The target is the ribosomal subunit interface protein from Bacteroidota: MTIQLNTDKSLTIHQEYEDKIQTQITEALSRFNDLITRLEVHLSDENGNKDGLDDKRCLLEARISGKEPIAVTNLGNTYDLAITGALTKLKSKLDTIAGKLKTH

The starting design is an 89-residue minibinder: GKKILIVIVNREKEDEVSVTYSLFEDLKKIKSTRIKIKTKDLEEIFKIQNKAFKKYDGAPADEAFKGQLEDVKKALKKKGFEFEVEDIN

Predicted starting complex, target first:
Amino acid sequence: MTIQLNTDKSLTIHQEYEDKIQTQITEALSRFNDLITRLEVHLSDENGNKDGLDDKRCLLEARISGKEPIAVTNLGNTYDLAITGALTKLKSKLDTIAGKLKTH
Amino acid sequence: GKKILIVIVNREKEDEVSVTYSLFEDLKKIKSTRIKIKTKDLEEIFKIQNKAFKKYDGAPADEAFKGQLEDVKKALKKKGFEFEVEDIN
């Protein structure tokens, strides 16, 4: 499985945070290594209003062998929350697909 | 064990973009290489890396590591970018 993380023009990922993100994604998705051929991760900062509501976005797009791609999005107050929520949504969809494949 | 390649395209500062290639085996980072590029043009770097990323779709992660890294270096040279490569293993 190959994963690419893309940021928008306004986002700089600090090196310690890079390692945290890499570990988080790897741990969450390693069990789907035979299912996913590639994953795109898009992180963006949607300038929040004065209330600072959920302005961090994570988009995950997974390419699956022989099937249509899966895409999920999640918003959070931090990139950690946006990523965690998106990974949860993606894992739920992947578990359904992997469960169907294992029942044969 | 199971190998995963993670590539991060990051704006380090106004005039510096990095592309970091990290190879994991069994959840442990076993190899990492970073390209540091002197440019303000993040979009062009995304374009170069996205082409390499798609080209090696479905390849084993260690093969994709080598292939993407070589393809991106070649494209950067051809387009006249100033860059440095740092191996972290």

All structures and binding changes described here are computational predictions, not laboratory observations.

Q: Does mutating binder leucine 5 to glycine and glutamate 43 to asparagine make it stickier to the target?

A: No, it is predicted to be about equally sticky, so the starting design remains the parent. In the binder's first strand, Gly5 gives up leucine's packing against target Thr2 but keeps the backbone hydrogen bonds to target Met1 and Ile3, which need no side chain. Position 43, in the first helix, only grazes target Lys9 either way.

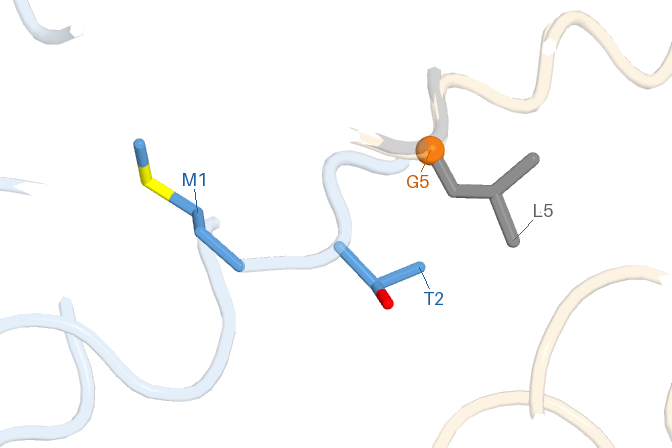
Leucine 5 to glycine near target Met1 and Thr2, with the old side chain gray, the new residue orange and target residues blue. In every panel, a dashed line is a polar contact in that particular model; only those that persist from model to model count as bonds in the text.

Q: Is lysine 2 to alanine, with isoleucine 6 to threonine and alanine 61 to threonine, a neutral change for binding?

A: No, it is predicted to be detrimental and is dropped. First-strand Thr6 still rests against target Ile3 and Gln22 and adds a hydrogen bond to the latter, but a hydroxyl may suit the hydrophobic Ile3 poorly. Binder positions 2 and 61 lose marginal contacts, and binder Asp57 loses its hydrogen bond to target Thr37, so no single mutation can be blamed.

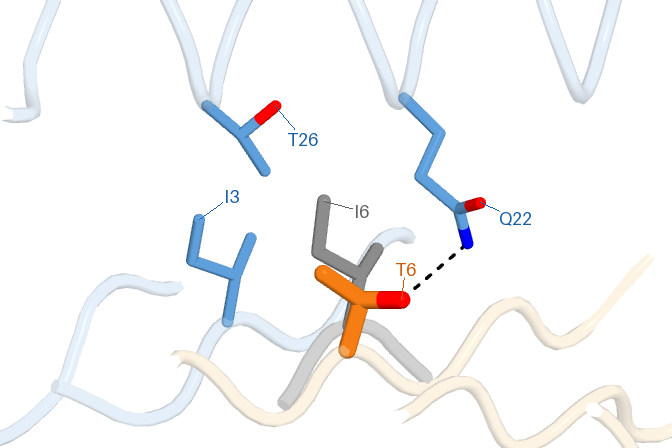
Isoleucine 6 to threonine, with target Ile3, Gln22 and Thr26.

Q: What happens to binding in the phenylalanine 53 to glutamine variant?

A: It is expected to go down, so the parent stays. From the binder's first helix, Phe53 lies across two target strands, touching Thr2, Ile3, Gln4, Arg38 and Glu40. Glutamine reaches only Gln4 and Arg38, suggesting that a narrow, polar side chain cannot cover this patch as the broad ring does.

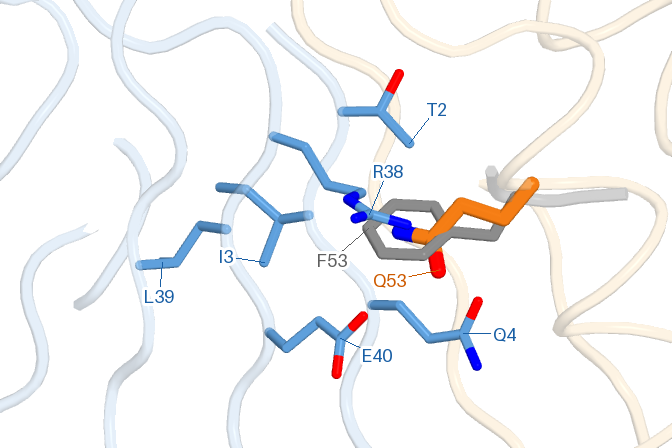
Phenylalanine 53 to glutamine, with target Thr2 through Gln4 and Arg38 through Glu40.

Q: Relative to the parent, would valine 9 to alanine be expected to raise or lower binding?

A: Neither; predicted binding is about the same, and valine stays. This first-strand position still pairs with the backbone of target Leu5. Its backbone hydrogen bond to target Thr7 disappears, as does the bond from binder Asn50 to target Gln4, apparently at little cost.

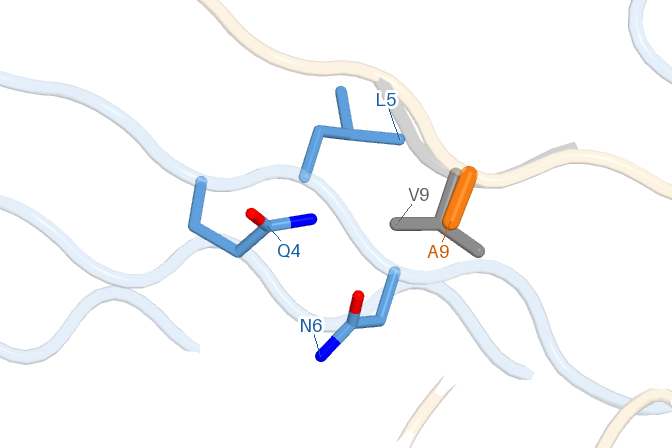
Valine 9 to alanine, with target Gln4, Leu5 and Asn6.

Q: Does arginine 34 to asparagine make the binder stickier?

A: No, it is modelled as about equally sticky and is not adopted. Arg34, in the binder's third strand, forms a salt bridge with target Glu18, whereas the shorter, uncharged asparagine makes no lasting contact. Salt bridges often compete with water, which may explain why this one is dispensable.

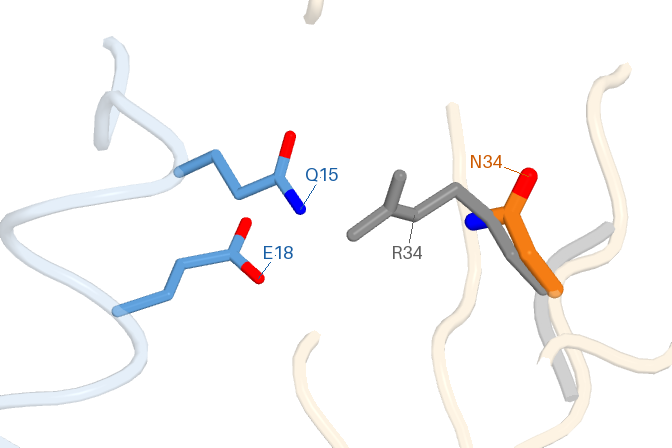
Arginine 34 to asparagine, with target Gln15 and Glu18.

Q: Is valine 7 to phenylalanine, together with valine 9 to isoleucine, neutral for binding?

A: No, the pair is predicted to be highly detrimental and is discarded. In the parent, both valines pair with the target's backbone, and Val7 also nestles against target Gln4. The variant cannot be placed reliably on the target. Extra bulk may disturb the strand pairing, though this design does not separate the two mutations.

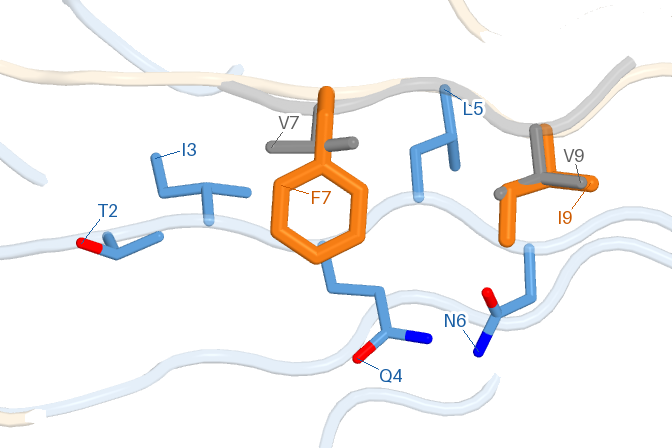
Valine 7 to phenylalanine and valine 9 to isoleucine, with target Thr2 through Asn6.

Q: What happens to binding with alanine 61 to proline?

A: It is expected to stay put, and the parent is retained. This position in the binder's second helix only brushes target Met1 before and after, so there seems little to gain or lose.

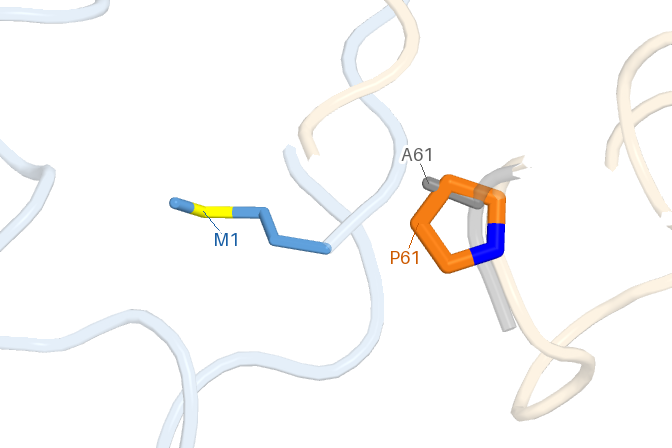
Alanine 61 to proline, with target Met1.

Q: Would lysine 2 to tyrosine, phenylalanine 24 to leucine and leucine 27 to arginine together raise or lower binding?

A: Neither, according to the prediction, and none is kept. Binder Tyr2, in a loop, gains a hydrogen bond to the backbone of target Met1 and leans on target Asn33. Second-strand Leu24 largely loses the ring's contact with target Gln22 and Thr26, while loop residue Arg27 trades packing on target Thr26 for a salt bridge with target Glu27. The gains and losses may cancel.

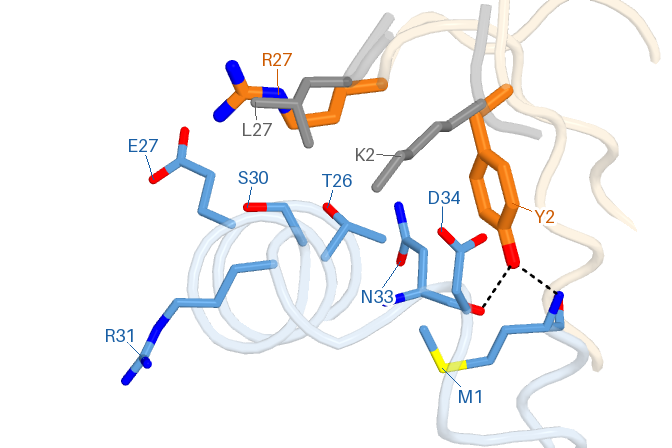
Leucine 27 to arginine and lysine 2 to tyrosine, with target residues including Met1, Thr26, Glu27 and Asn33.

Q: Do arginine 11 to proline and serine 32 to isoleucine make the binder stickier?

A: Yes, it is predicted to be stickier and becomes the parent. Pro11, ending the binder's first strand, keeps the backbone hydrogen bond to target Thr12, while third-strand position 32 has no stable target contact in either form. The contacts do not explain the gain. Proline might stiffen the strand's end, but either mutation could be responsible.

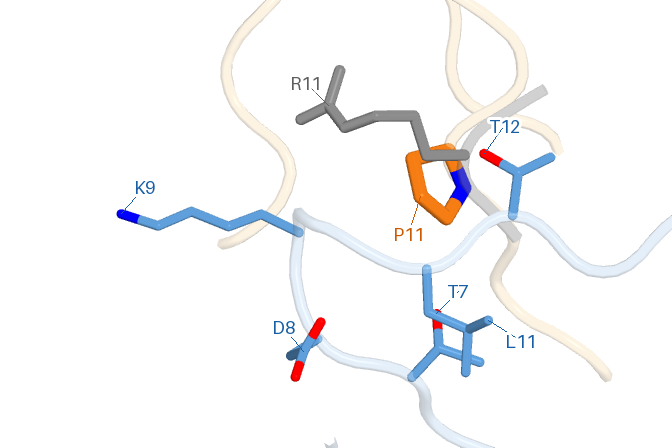
Arginine 11 to proline, with target Thr7, Asp8, Lys9, Leu11 and Thr12.

Q: Is combining valine 7 to threonine, phenylalanine 46 to isoleucine and aspartate 57 to alanine a neutral change?

A: No, predicted binding suffers greatly, and the parent stands. No dependable arrangement of the complex emerges. In the parent, Val7 touches target Gln4, first-helix Phe46 touches target Asn6, and loop residue Asp57 forms a hydrogen bond to target Thr37 and a salt bridge to target Arg38. Alanine can supply neither polar interaction, though its share of the loss is unknown.

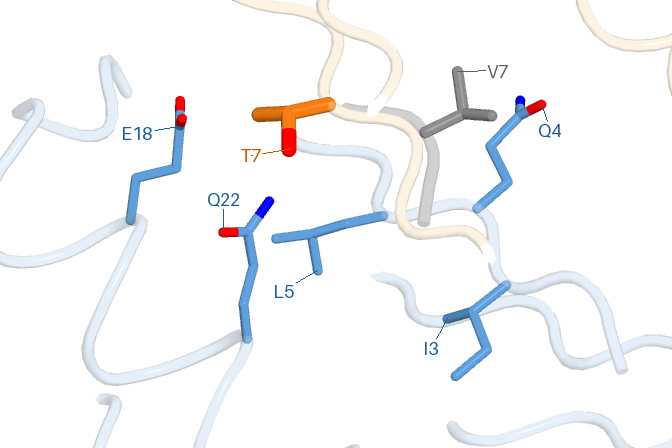
Valine 7 to threonine, laid onto the parent's pose, with target Ile3, Gln4, Leu5, Glu18 and Gln22.

Q: What happens to binding with valine 7 to aspartate and phenylalanine 46 to serine?

A: It is expected to fall sharply, and both are dropped. The binder's placement becomes uncertain. Aspartate is a poor strand former and puts a charge where the binder pairs with target Ile3 and Leu5, while serine removes the ring beside target Asn6. Either could contribute.

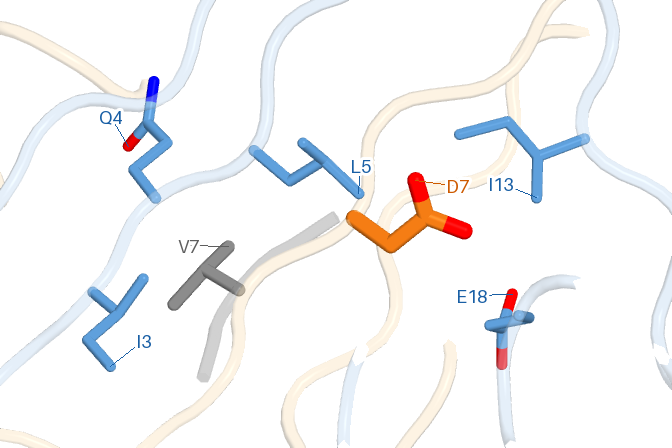
Valine 7 to aspartate, laid onto the parent's pose, with target Ile3, Gln4, Leu5, Ile13 and Glu18.

Q: In the parent that now carries Pro11 and Ile32, would phenylalanine 53 to glutamine raise or lower binding?

A: Lower it, by a large predicted margin, so phenylalanine stays. Without the ring spanning the target's Thr2 and Arg38 strands, this version has no trustworthy docked structure. A loss in two different parents strengthens the case that this packing matters.

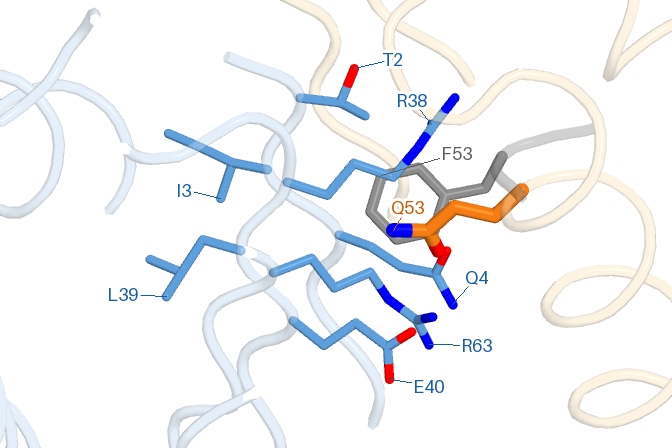
Phenylalanine 53 to glutamine, with target residues including Thr2, Gln4, Arg38, Glu40 and Arg63.

Q: Do lysine 2 to arginine and phenylalanine 53 to histidine make the binder stickier?

A: No, it is computed to be far less sticky and is set aside. Binder Arg2 loses lysine's faint contacts. His53 still touches target Thr2, Arg38 and Glu40, and even hydrogen bonds to Arg38, but lets go of target Ile3 and Gln4. Given the glutamine results, the smaller, more polar ring is the likelier cause.

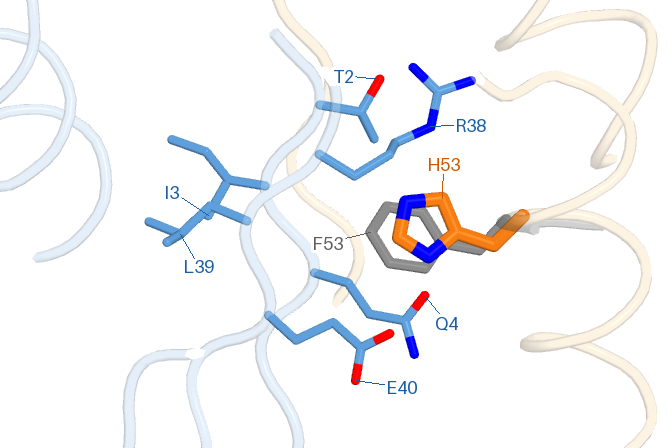
Phenylalanine 53 to histidine, with target Thr2 through Gln4 and Arg38 through Glu40.

Q: Is isoleucine 8 to valine, with aspartate 57 to isoleucine, neutral for binding?

A: No, it is predicted to be very harmful and is not kept. The complex is too uncertain to read new contacts from. Valine shortens a first-strand side chain that fits against target Leu5, Glu18 and Gln22, and isoleucine removes the charge facing target Arg38. Both designs lacking binder Asp57 fare badly, but neither isolates it.

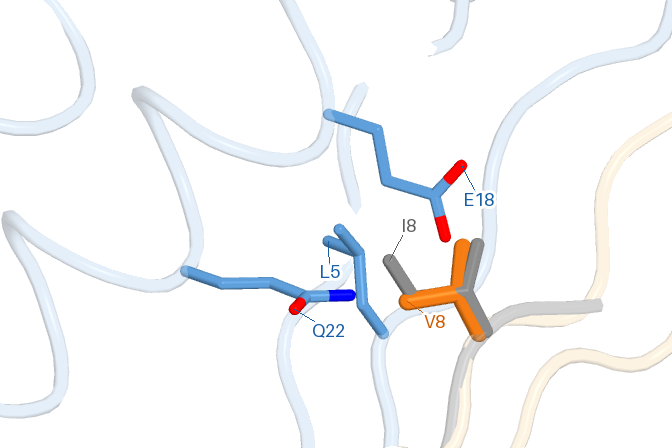
Isoleucine 8 to valine, with target Leu5, Glu18 and Gln22.

Q: What happens to binding with valine 7 to threonine and lysine 29 to proline?

A: It is predicted to drop steeply, so the parent remains. No convincing binding position is found. Threonine adds polarity to the paired strand, while proline removes binder Lys29's salt bridge to target Asp19 and hydrogen bond to target Gln22. Lacking an amide hydrogen, proline may also distort the binder's third strand.

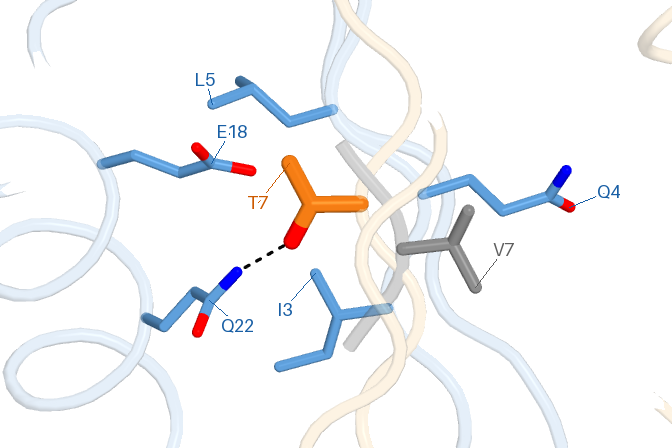
Valine 7 to threonine, with target Ile3, Gln4, Leu5, Glu18 and Gln22.

Q: Relative to the parent, would phenylalanine 46 to glutamine be expected to raise or lower binding?

A: Raise it, the prediction says, and this design becomes the parent. Where the first-helix ring simply rests on target Asn6, Gln46 hydrogen bonds to the backbone of target Thr7. An amide plausibly suits this polar stretch better. The same substitution is unfavorable at binder position 53, so its value depends on the surface it faces.

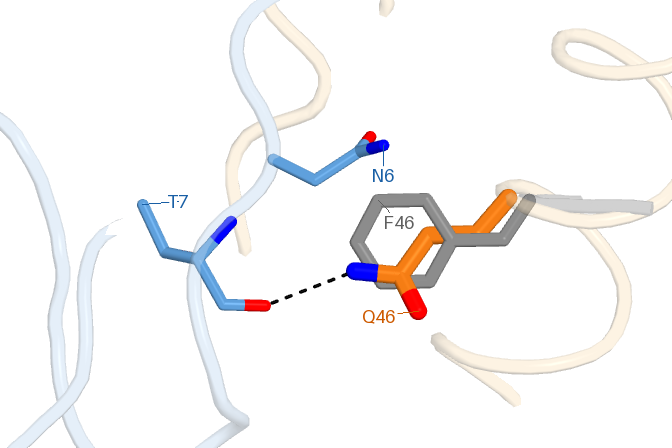
Phenylalanine 46 to glutamine, with target Asn6 and Thr7.

Q: Do lysine 3 to proline, glutamate 12 to isoleucine and asparagine 50 to serine make the binder stickier?

A: Yes, it is modelled as stickier, and all three pass into the new parent. In the binder's opening loop, Pro3 and Lys2 gain backbone hydrogen bonds to target Asn33, and Lys2 adds a salt bridge with target Asp34. First-helix Ser50 preserves the hydrogen bond to target Gln4, and binder position 12 still only skims target Thr12. Proline may hold the loop in a useful shape, but the credit belongs to the set.

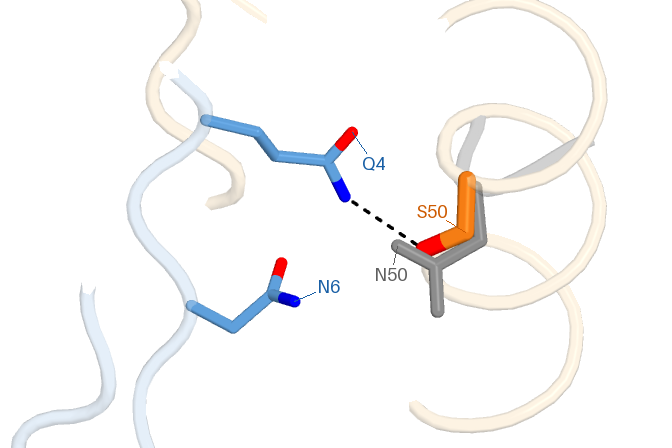
Asparagine 50 to serine, with target Gln4 and Asn6.

Q: Is combining leucine 5 to glutamate, isoleucine 12 to phenylalanine and phenylalanine 53 to aspartate a neutral change?

A: No, it is predicted to be severely detrimental and is discarded. The variant has no well-defined bound structure. Binder Glu5 brings charge to the paired strand beside target Thr2, while position 12 has little contact to lose. Asp53 replaces the broad ring with a small acid near target Glu40, a plausible cause given the other results there.

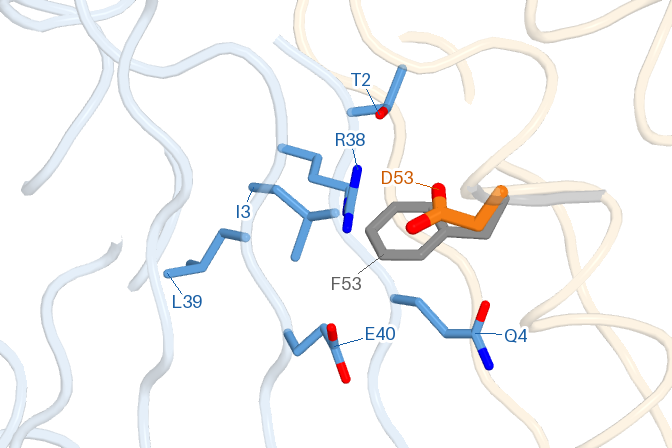
Phenylalanine 53 to aspartate, laid onto the parent's pose, with target Thr2 through Gln4 and Arg38 through Glu40.

Q: What happens to binding with valine 7 to phenylalanine alone?

A: It is expected to go far down, so valine stays. Phe7 keeps its backbone pairing and adds packing against target Thr2, Ile3 and Gln4. However, binder Val9 loses its pairing with target Leu5, binder Pro3 its bond to target Asn33, and binder Leu42 its contact with target Lys9. The bulky ring seems to gain local contact by unsettling both ends of the strand.

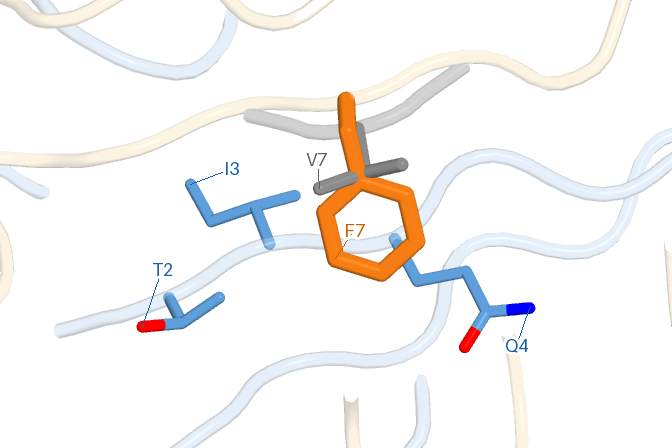
Valine 7 to phenylalanine, with target Thr2, Ile3 and Gln4.

Q: Which design is best overall?

A: The one combining lysine 3 to proline, arginine 11 to proline, glutamate 12 to isoleucine, serine 32 to isoleucine, phenylalanine 46 to glutamine and asparagine 50 to serine. It is predicted to bind far better than the starting design, with a confidently modelled interface.

Its sequence is: GKPILIVIVNPIKEDEVSVTYSLFEDLKKIKITRIKIKTKDLEEIQKIQSKAFKKYDGAPADEAFKGQLEDVKKALKKKGFEFEVEDIN

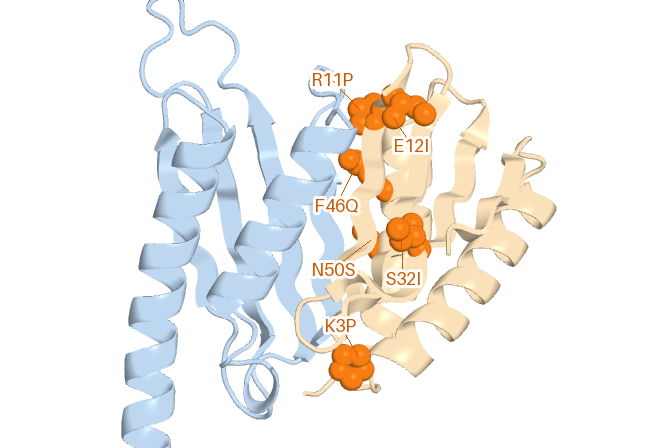
The whole final complex, with the target pale blue, the binder pale orange and side chains that differ from the start as orange spheres.

Q: What does this target want from a binder?

A: The predictions favor a binder strand whose positions 5, 7 and 9 pair with the backbone of target Met1, Ile3 and Leu5. Smaller residues are tolerated at binder positions 5 and 9, but 7 appears to need a compact hydrophobic side chain such as valine. The flanking Ile6 and Ile8 look worth keeping, although they are only changed alongside other mutations.

In the binder's first helix, the predictions favor phenylalanine at 53 to span two target strands and glutamine at 46 to reach the backbone of target Thr7. With less certainty, they favor binder Asp57 facing target Arg38, binder Lys2 facing target Asp34, and prolines at binder positions 3 and 11. They argue against bulk at position 7, probably polarity there too, and smaller polar or charged replacements for the ring at 53.